The target is a bacterial NAD(P)-dependent oxidoreductase of the SDR family: MVVIAGKAVLITGGNRGIGRALVEEALRRDASRVYLGTRAPVEHPDGRVTPLALGVTDREQIRRAVDAVESLDVLINNAGIALYDDLSDRRVIEQHLAVNLFGTYDVTQAFLPLLIRSGGAVVNNLSVNAFAPFPVIPAYSASKAALFNLTQSLRALLTEHGVSVHAVLTGPVDTDMSRDADSRGSVQLTV

The starting design is a 64-residue minibinder: SIYIAGLTDPEERRRFVRAIREYAEENGINVVIRPADPSTVPEAMEDSLEILDEYGPDIVVFLI

Predicted starting complex, target first:
């Protein structure tokens, strides 16, 4: 059971879409503190929300965010990218691995001491695309497959430390991604 | 094996559900599977907090 009421919750990528909905739901479930982790901090009108500068690929921001958090009960790894591609350029795969896999890993490792202290929980936003890749986002699908396997390994390894690990598999992808795909890489998590 | 291409196919969806349930049983883990509307995917993580609080599954799956 992952209890939200009276707890300190950190949400990465909490400024729009799924992340914004998660912040609002955590508040509705009576979280005592919601840390809103984004590359550029975003103010929130609720006094229980604390903006943090936390880009998941920025190790200095991660370090400073850990220093700013006194206690943590729930880490929600929601930050990610989903860019249109066709596997012709390995750099697109590297981008997805950097954010979706290694970014999640780095944030989780950095906050792990706090989570061990609280007997807390990690919740990873994954995708059914980890198992059923869509042809227009193969790099995204590969990164989520890697993250799913990592998440299951973490769950097994962290049990002895009193930390629970949870996977949320969402689907399907918005099929209108071709209209939004360009080299500027606007990040839209559609799954 | 958990590989599934095209979860919009009902047969492939049934195979995926079977595979994830077998994986869960073999490893002693809990799974909650819920239907999802494609237009509400951003809200799926919101619903996941309710499911995690009430049932505490190791894996939550939202399928169309």
């Amino acid at each position: 059971m992952v209890v939200i009421a009276g707890k300190a919750v950190l949400i990465t990528g909490g400024n729009r879409g799924i992340g914004r909905a998660l912040v609002e739901e955590a508040l509705r479930r009576d979280a005592s503190r919601v840390y809103l982790g984004t590359r550029a901090p975003v103010e929130h009108p609720d006094g229980r929300v604390t903006p943090l500068a936390l880009g998941v690929t920025d190790r200095e921001q991660i370090r400073r965010a850990v220093d700013a958090v006194e206690s943590l009960d729930v880490l929600i790894n929601n930050a990610g990218i989903a860019l249109y591609d066709d596997l012709s350029d390995r750099r697109v795969i590297e981008q997805h691995l950097a954010v979706n896999l290694f970014g999640t890993y780095d944030v989780t490792q950095a906050f792990l001491p706090l989570l061990i202290r609280s007997g807390g929980a990690v919740v990873n936003n994954l995708s059914v695309n980890a198992f059923a890749p869509f042809p227009v986002i193969p790099a995204y699908s590969a990164s989520k497959a890697a993250l799913f396997n990592l998440t299951q390994s973490l769950r097994a390894l962290l049990t002895e430390h009193g930390v629970s690990v949870h996977a949320v598999l969402t689907g399907p992808v918005d099929t209108d991604m071709s209209r939004d795909a360009d080299s500027r890489g606007s990040v839209q998590l559609t799954v | 094996s958990i590989y599934i291409a095209g979860l919009t196919d009902p047969e492939e969806r049934r195979r995926f559900v079977r595979a994830i349930r077998e994986y869960a049983e073999e490893n002693g883990i809990n799974v909650v599977i819920r239907p999802a509307d494609p237009s509400t995917v951003p809200e799926a993580m919101e619903d996941s907090l309710e499911i995690l609080d009430e049932y505490g599954p190791d894996i939550v799956v939202f399928l169309i």

The site on the target includes a helical face (I18, A21, L22, E25, R29), a strand running from V165 to G171, the loop after it, and the N-terminus. Other helices contribute V128, F131, F148 and R155. All structures and outcomes here are computed, so each verdict on binding is a prediction and none is a measurement.

## Step 1: D53F

The predicted effect of D53F is negative. It replaces an acid in the binder's second helix with an aromatic ring, but neither version can be placed reliably on the target, so no contacts explain the result. The starting sequence remains the working design.

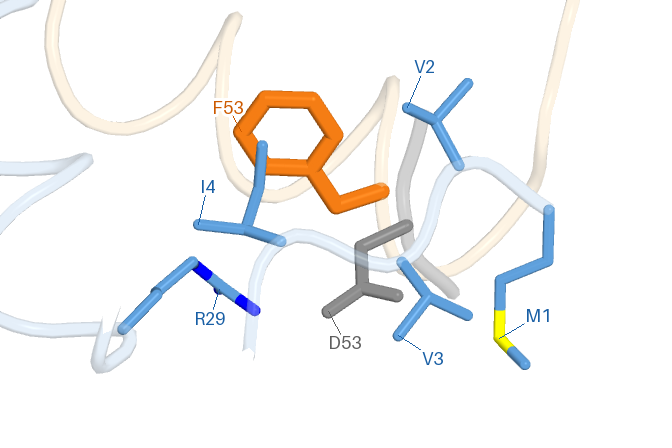
D53F near target M1, V2, I4 and R29, with the old side chain gray, the new one orange and target residues blue. Only one of the repeated predictions is pictured each time, with dashes for its possible hydrogen bonds; a bond that most other predictions lack is treated as absent in the text.

## Step 2: P38V

With P38V the modelled interface improves, and the swap is kept. The new valine sits in a loop and makes no consistent contact with the target. Any benefit is probably indirect, perhaps from releasing proline's constraint on the backbone.

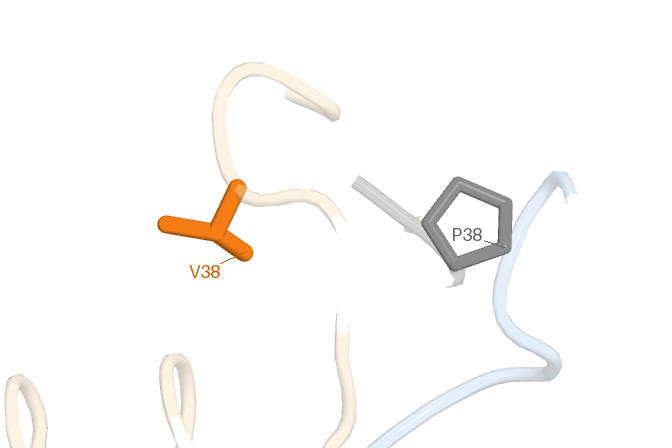
P38V, with the old binder laid onto the new pose and no target residue close enough to draw.

## Step 3: E46V/I64Y

E46V/I64Y is predicted to stabilize the complex and joins the working design. In the second helix, E46 lies against target A21 and E25, putting like charges close together. Valine touches the same residues without that repulsion, a plausible source of the gain. At the binder's C-terminus, tyrosine rests on target P172 where isoleucine met V173. Neither swap can be credited alone.

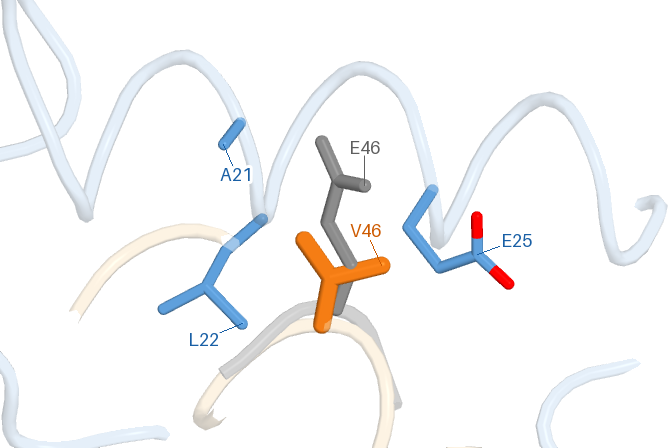
E46V beside target A21, L22 and E25.

## Step 4: G56D

G56D is predicted to impair binding and is dropped. The loop glycine only grazes target M1 and H166, whereas aspartate packs against M1 and hydrogen-bonds to its backbone. The binder also shifts on the target. The added contacts do not explain the loss, though the shift may play a part.

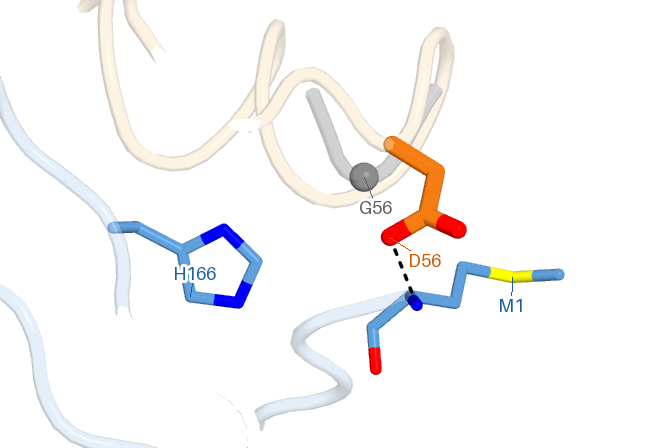
G56D with target M1 and H166.

## Step 5: V41S

V41S leaves predicted binding about the same and is not adopted. Valine, in the second helix, sits against target I18, T170 and V173, which the smaller serine only brushes. Meanwhile binder V46 gains contact with target L22, possibly offsetting the lost packing.

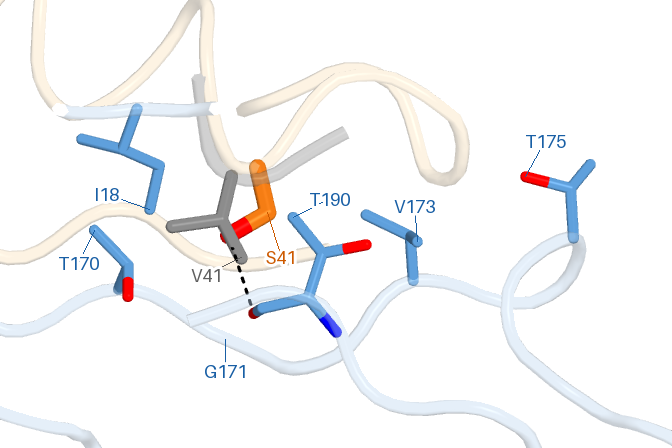
V41S among target I18, T170, G171 and V173.

## Step 6: M45S

The modelled interface deteriorates with M45S, so methionine stays. Its long, flexible side chain reaches from the second helix to target I18, L22, N125, V168 and T170, spanning helix and strand. Serine retains only I18 and probably leaves a cavity, which a new contact between binder Y23 and target F148 does not appear to make up for.

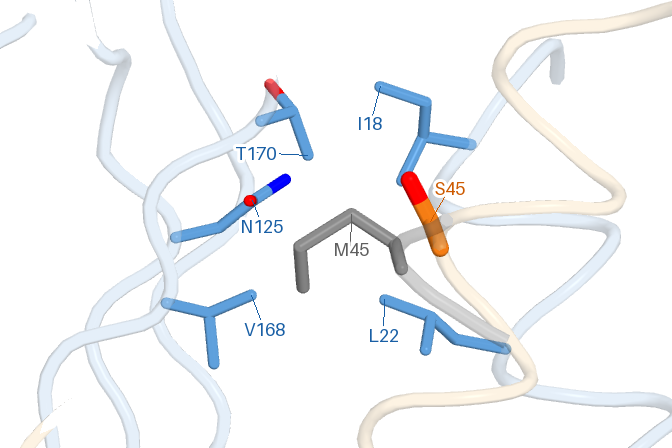
M45S with target I18, L22, N125, V168 and T170.

## Step 7: Y3N/L49W

Y3N/L49W has a strongly negative predicted effect and is discarded. Beforehand, loop residue Y3 scarcely reaches target P135, while L49 in the second helix packs against target L22 and E25. Afterward the binder has no dependable placement. Tryptophan may be too bulky to fit against the target helix, although Y3N could also contribute.

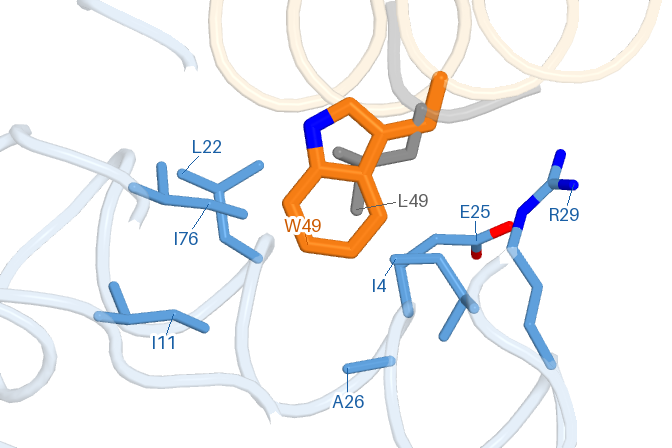
L49W with target I4, L22, E25, A26 and R29.

## Step 8: I20M/V41S/D53E

I20M/V41S/D53E is predicted to improve binding, and all three swaps carry forward. In the first helix, M20 keeps isoleucine's contact with target F131, and in the second, E53 preserves the salt bridge to target R29. S41 gives up valine's packing on target I18 and T170, but stays against V173 and hydrogen-bonds to the P172 backbone.

Elsewhere, binder I4, V46 and I59 gain contacts with target A132, L22 and Q152, respectively. Binder F16 leaves target V128, and binder F62 loses its backbone hydrogen bond to target G171. Since V41S alone was neutral, the gain seems to need at least one of the other swaps.

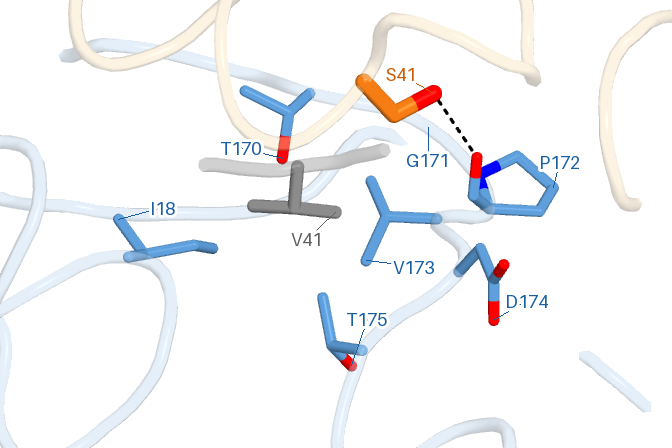
V41S with target I18, T170, P172 and V173.

## Step 9: I2P

The predicted effect of I2P is positive, and it enters the working design. Isoleucine in this loop touches target F131, while proline has no lasting contact. Binder S41 picks up target I18, and binder V46 loses target L22. These exchanges offer no clear explanation; proline may help by restricting the shape of the binder's N-terminus.

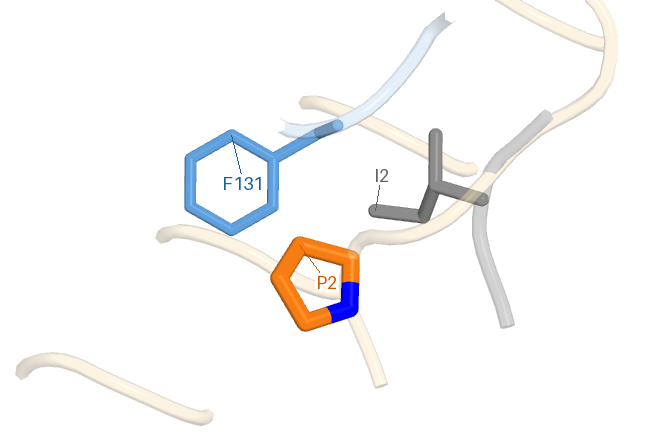
I2P near target F131, with the old binder laid onto the new pose.

## Step 10: E53F/F62Y

E53F/F62Y is predicted to destabilize the complex and is set aside. F53 trades the salt bridge with target R29 for packing on V2, I4 and R29. In the binder's second strand, Y62 keeps the backbone hydrogen bond to target L169, adds one to G171, and packs on T170 instead of V168.

Binder E50 gains a salt bridge to target R28 but approaches the like-charged E25, and binder L49, L52 and V61 each lose an interaction. Removing the acid at 53 is a plausible cost, consistent with step 1, but this pair does not isolate it.

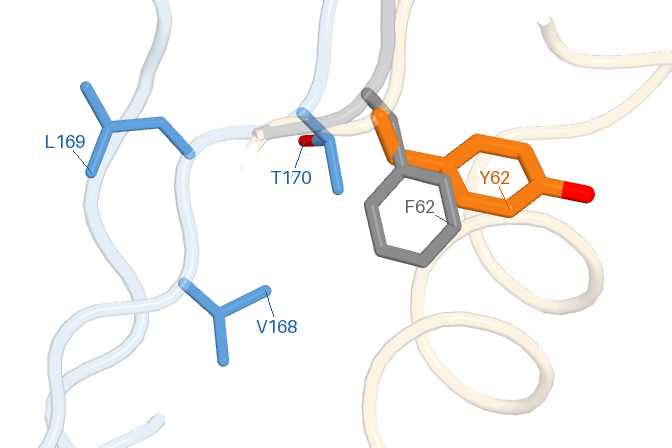
F62Y alongside target V168, L169 and T170.

## Step 11: I59V

Predicted binding is essentially unchanged by I59V, so isoleucine stays in the second strand. Valine still meets target F148 but no longer reaches Q152. Binder Y3 gains target P135, while binder I29 loses target R155. Either branched hydrophobic side chain appears adequate here.

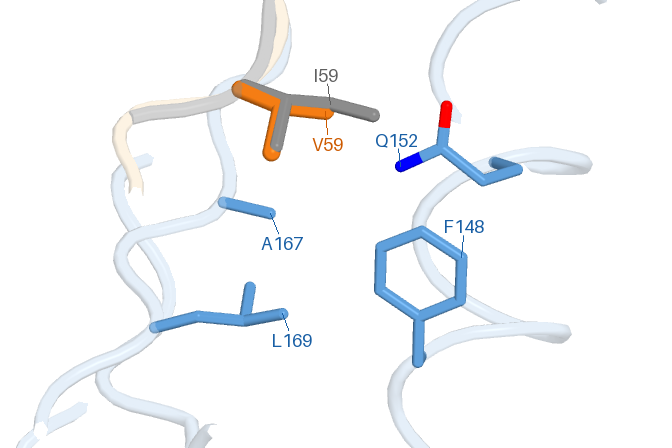
I59V with target F148, Q152, A167 and L169.

## Step 12: Y3Q/L49I/F62Y

Y3Q/L49I/F62Y has a neutral predicted effect and is not retained. Q3 touches target F134, where tyrosine had no steady partner. I49 keeps target L22 and E25 and also meets I4 and R29, while Y62 adds a backbone hydrogen bond to target G171. Binder L52, however, loses its backbone bond to target V2, so gains and losses may cancel.

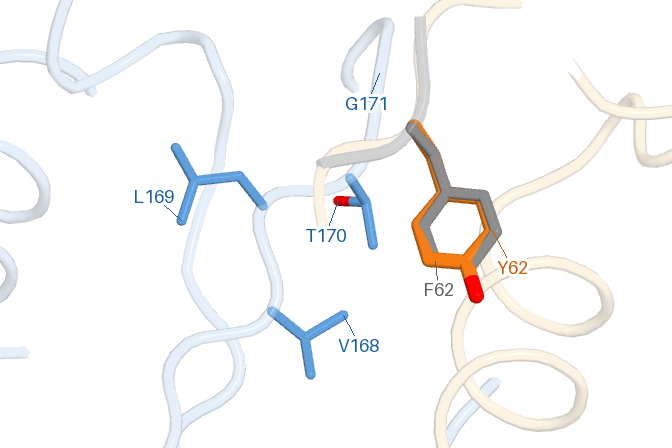
F62Y beside target V168, L169, T170 and G171.

## Step 13: V61K

The modelled interface deteriorates sharply with V61K, and the swap is rejected. Valine in the second strand rests on target L169; with lysine, the binder cannot be positioned with confidence. A likely reason is that a charge lands on a hydrophobic surface, while the strand also loses a residue well suited to its extended shape.

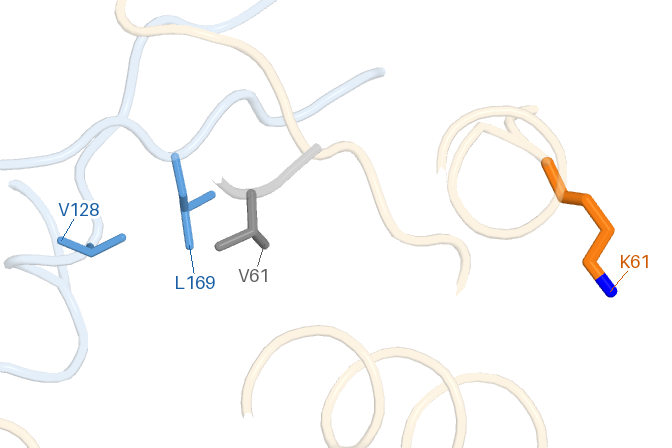
V61K near target V128 and L169, with the variant laid onto the earlier design's pose.

## Step 14: T40N/P42T

T40N/P42T is predicted to stabilize the complex and is carried forward. Loop residue 40, previously without a regular partner, now lightly touches target D174. Near the start of the second helix, T42 contacts target I18 just as proline did. Binder Y64 exchanges its packing on target P172 for a backbone hydrogen bond to G171, and binder S41 loses target I18. The pair may let the binder's C-terminus settle better along the target strand.

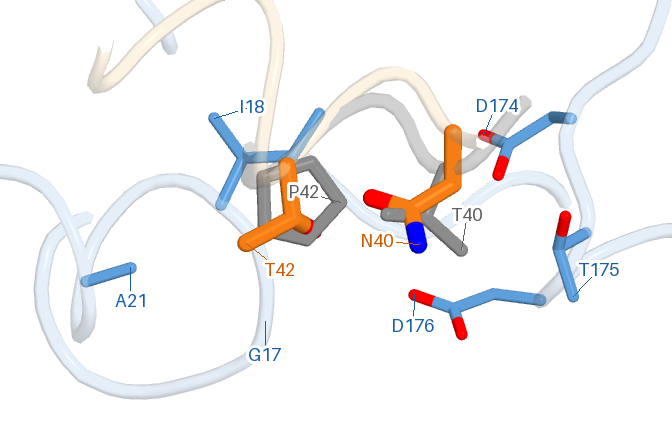
T40N/P42T with target G17, I18, A21 and D174.

## Step 15: E54K/G56D

E54K/G56D makes little difference to predicted binding, and the working design stands. In the second helix, K54 loses glutamate's faint contact with target M1. D56 again packs on M1 and hydrogen-bonds to its backbone, while binder L52 loses its backbone bond to target V2. As in step 4, the new bond to M1 brings no net gain.

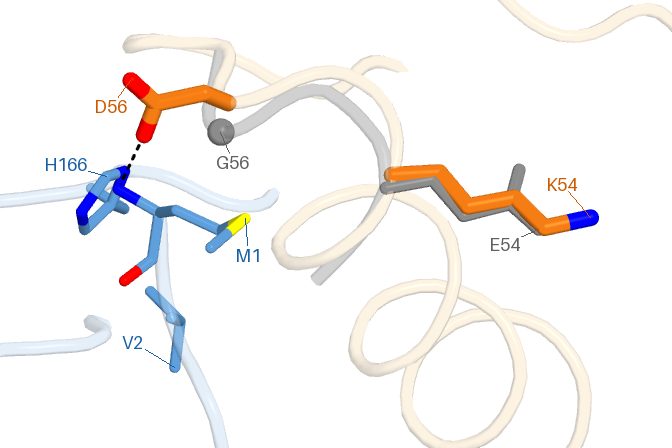
E54K/G56D near target M1, V2 and H166.

## Step 16: L49I/L63N

L49I/L63N is predicted to impair binding and is not kept. I49 meets target I4, L22 and E25, as leucine does. In the second strand, N63 loses leucine's light touch on target V128 and G171. The binder shifts: its E53 gains a hydrogen bond to the backbone of target I4, and its Y64 moves to target V191, giving up T170 and the backbone bond to G171. L49I was part of a neutral combination in step 12, so L63N is the likelier cause, though it is untested alone.

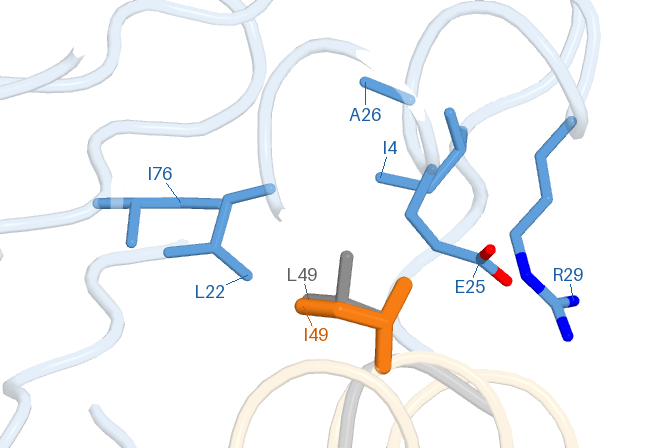
L49I among target I4, L22, E25 and R29.

## The resulting design and what the target favors

The best design overall comes from step 14 and carries I2P/I20M/P38V/T40N/V41S/P42T/E46V/D53E/I64Y. Its interface is confidently modelled, and its predicted binding is far better than that of the start.

Its sequence is: SPYIAGLTDPEERRRFVRAMREYAEENGINVVIRPADVSNSTEAMVDSLEILEEYGPDIVVFLY

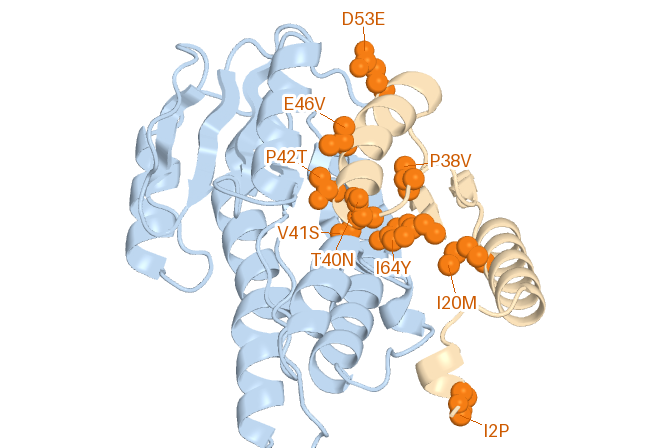
The final complex, with the target pale blue, the binder pale orange and side chains that differ from the start as orange spheres.

The predictions favor a binder that pairs a strand with target A167 to G171, here through the backbones of D58, V60, F62 and Y64. Along that strand they favor hydrophobic side chains: valine at binder position 61 against target L169, and isoleucine or valine at 59 against target F148. Binder F16 and M20 cover target F131.

In the binder's second helix, they favor a long hydrophobic residue at 45 and a medium aliphatic one at 49, both reaching target L22. With less certainty, they prefer an uncharged residue at 46 beside target E25 and an acid at 53 facing target R29. Loop swaps with no direct contact, such as I2P and P38V, can also help.

The predictions argue against lysine at binder position 61, serine at 45 and phenylalanine at 53, and show no benefit from aspartate at 56. Tryptophan at 49 and asparagine at 63 also look worth avoiding, although each appears only alongside another swap.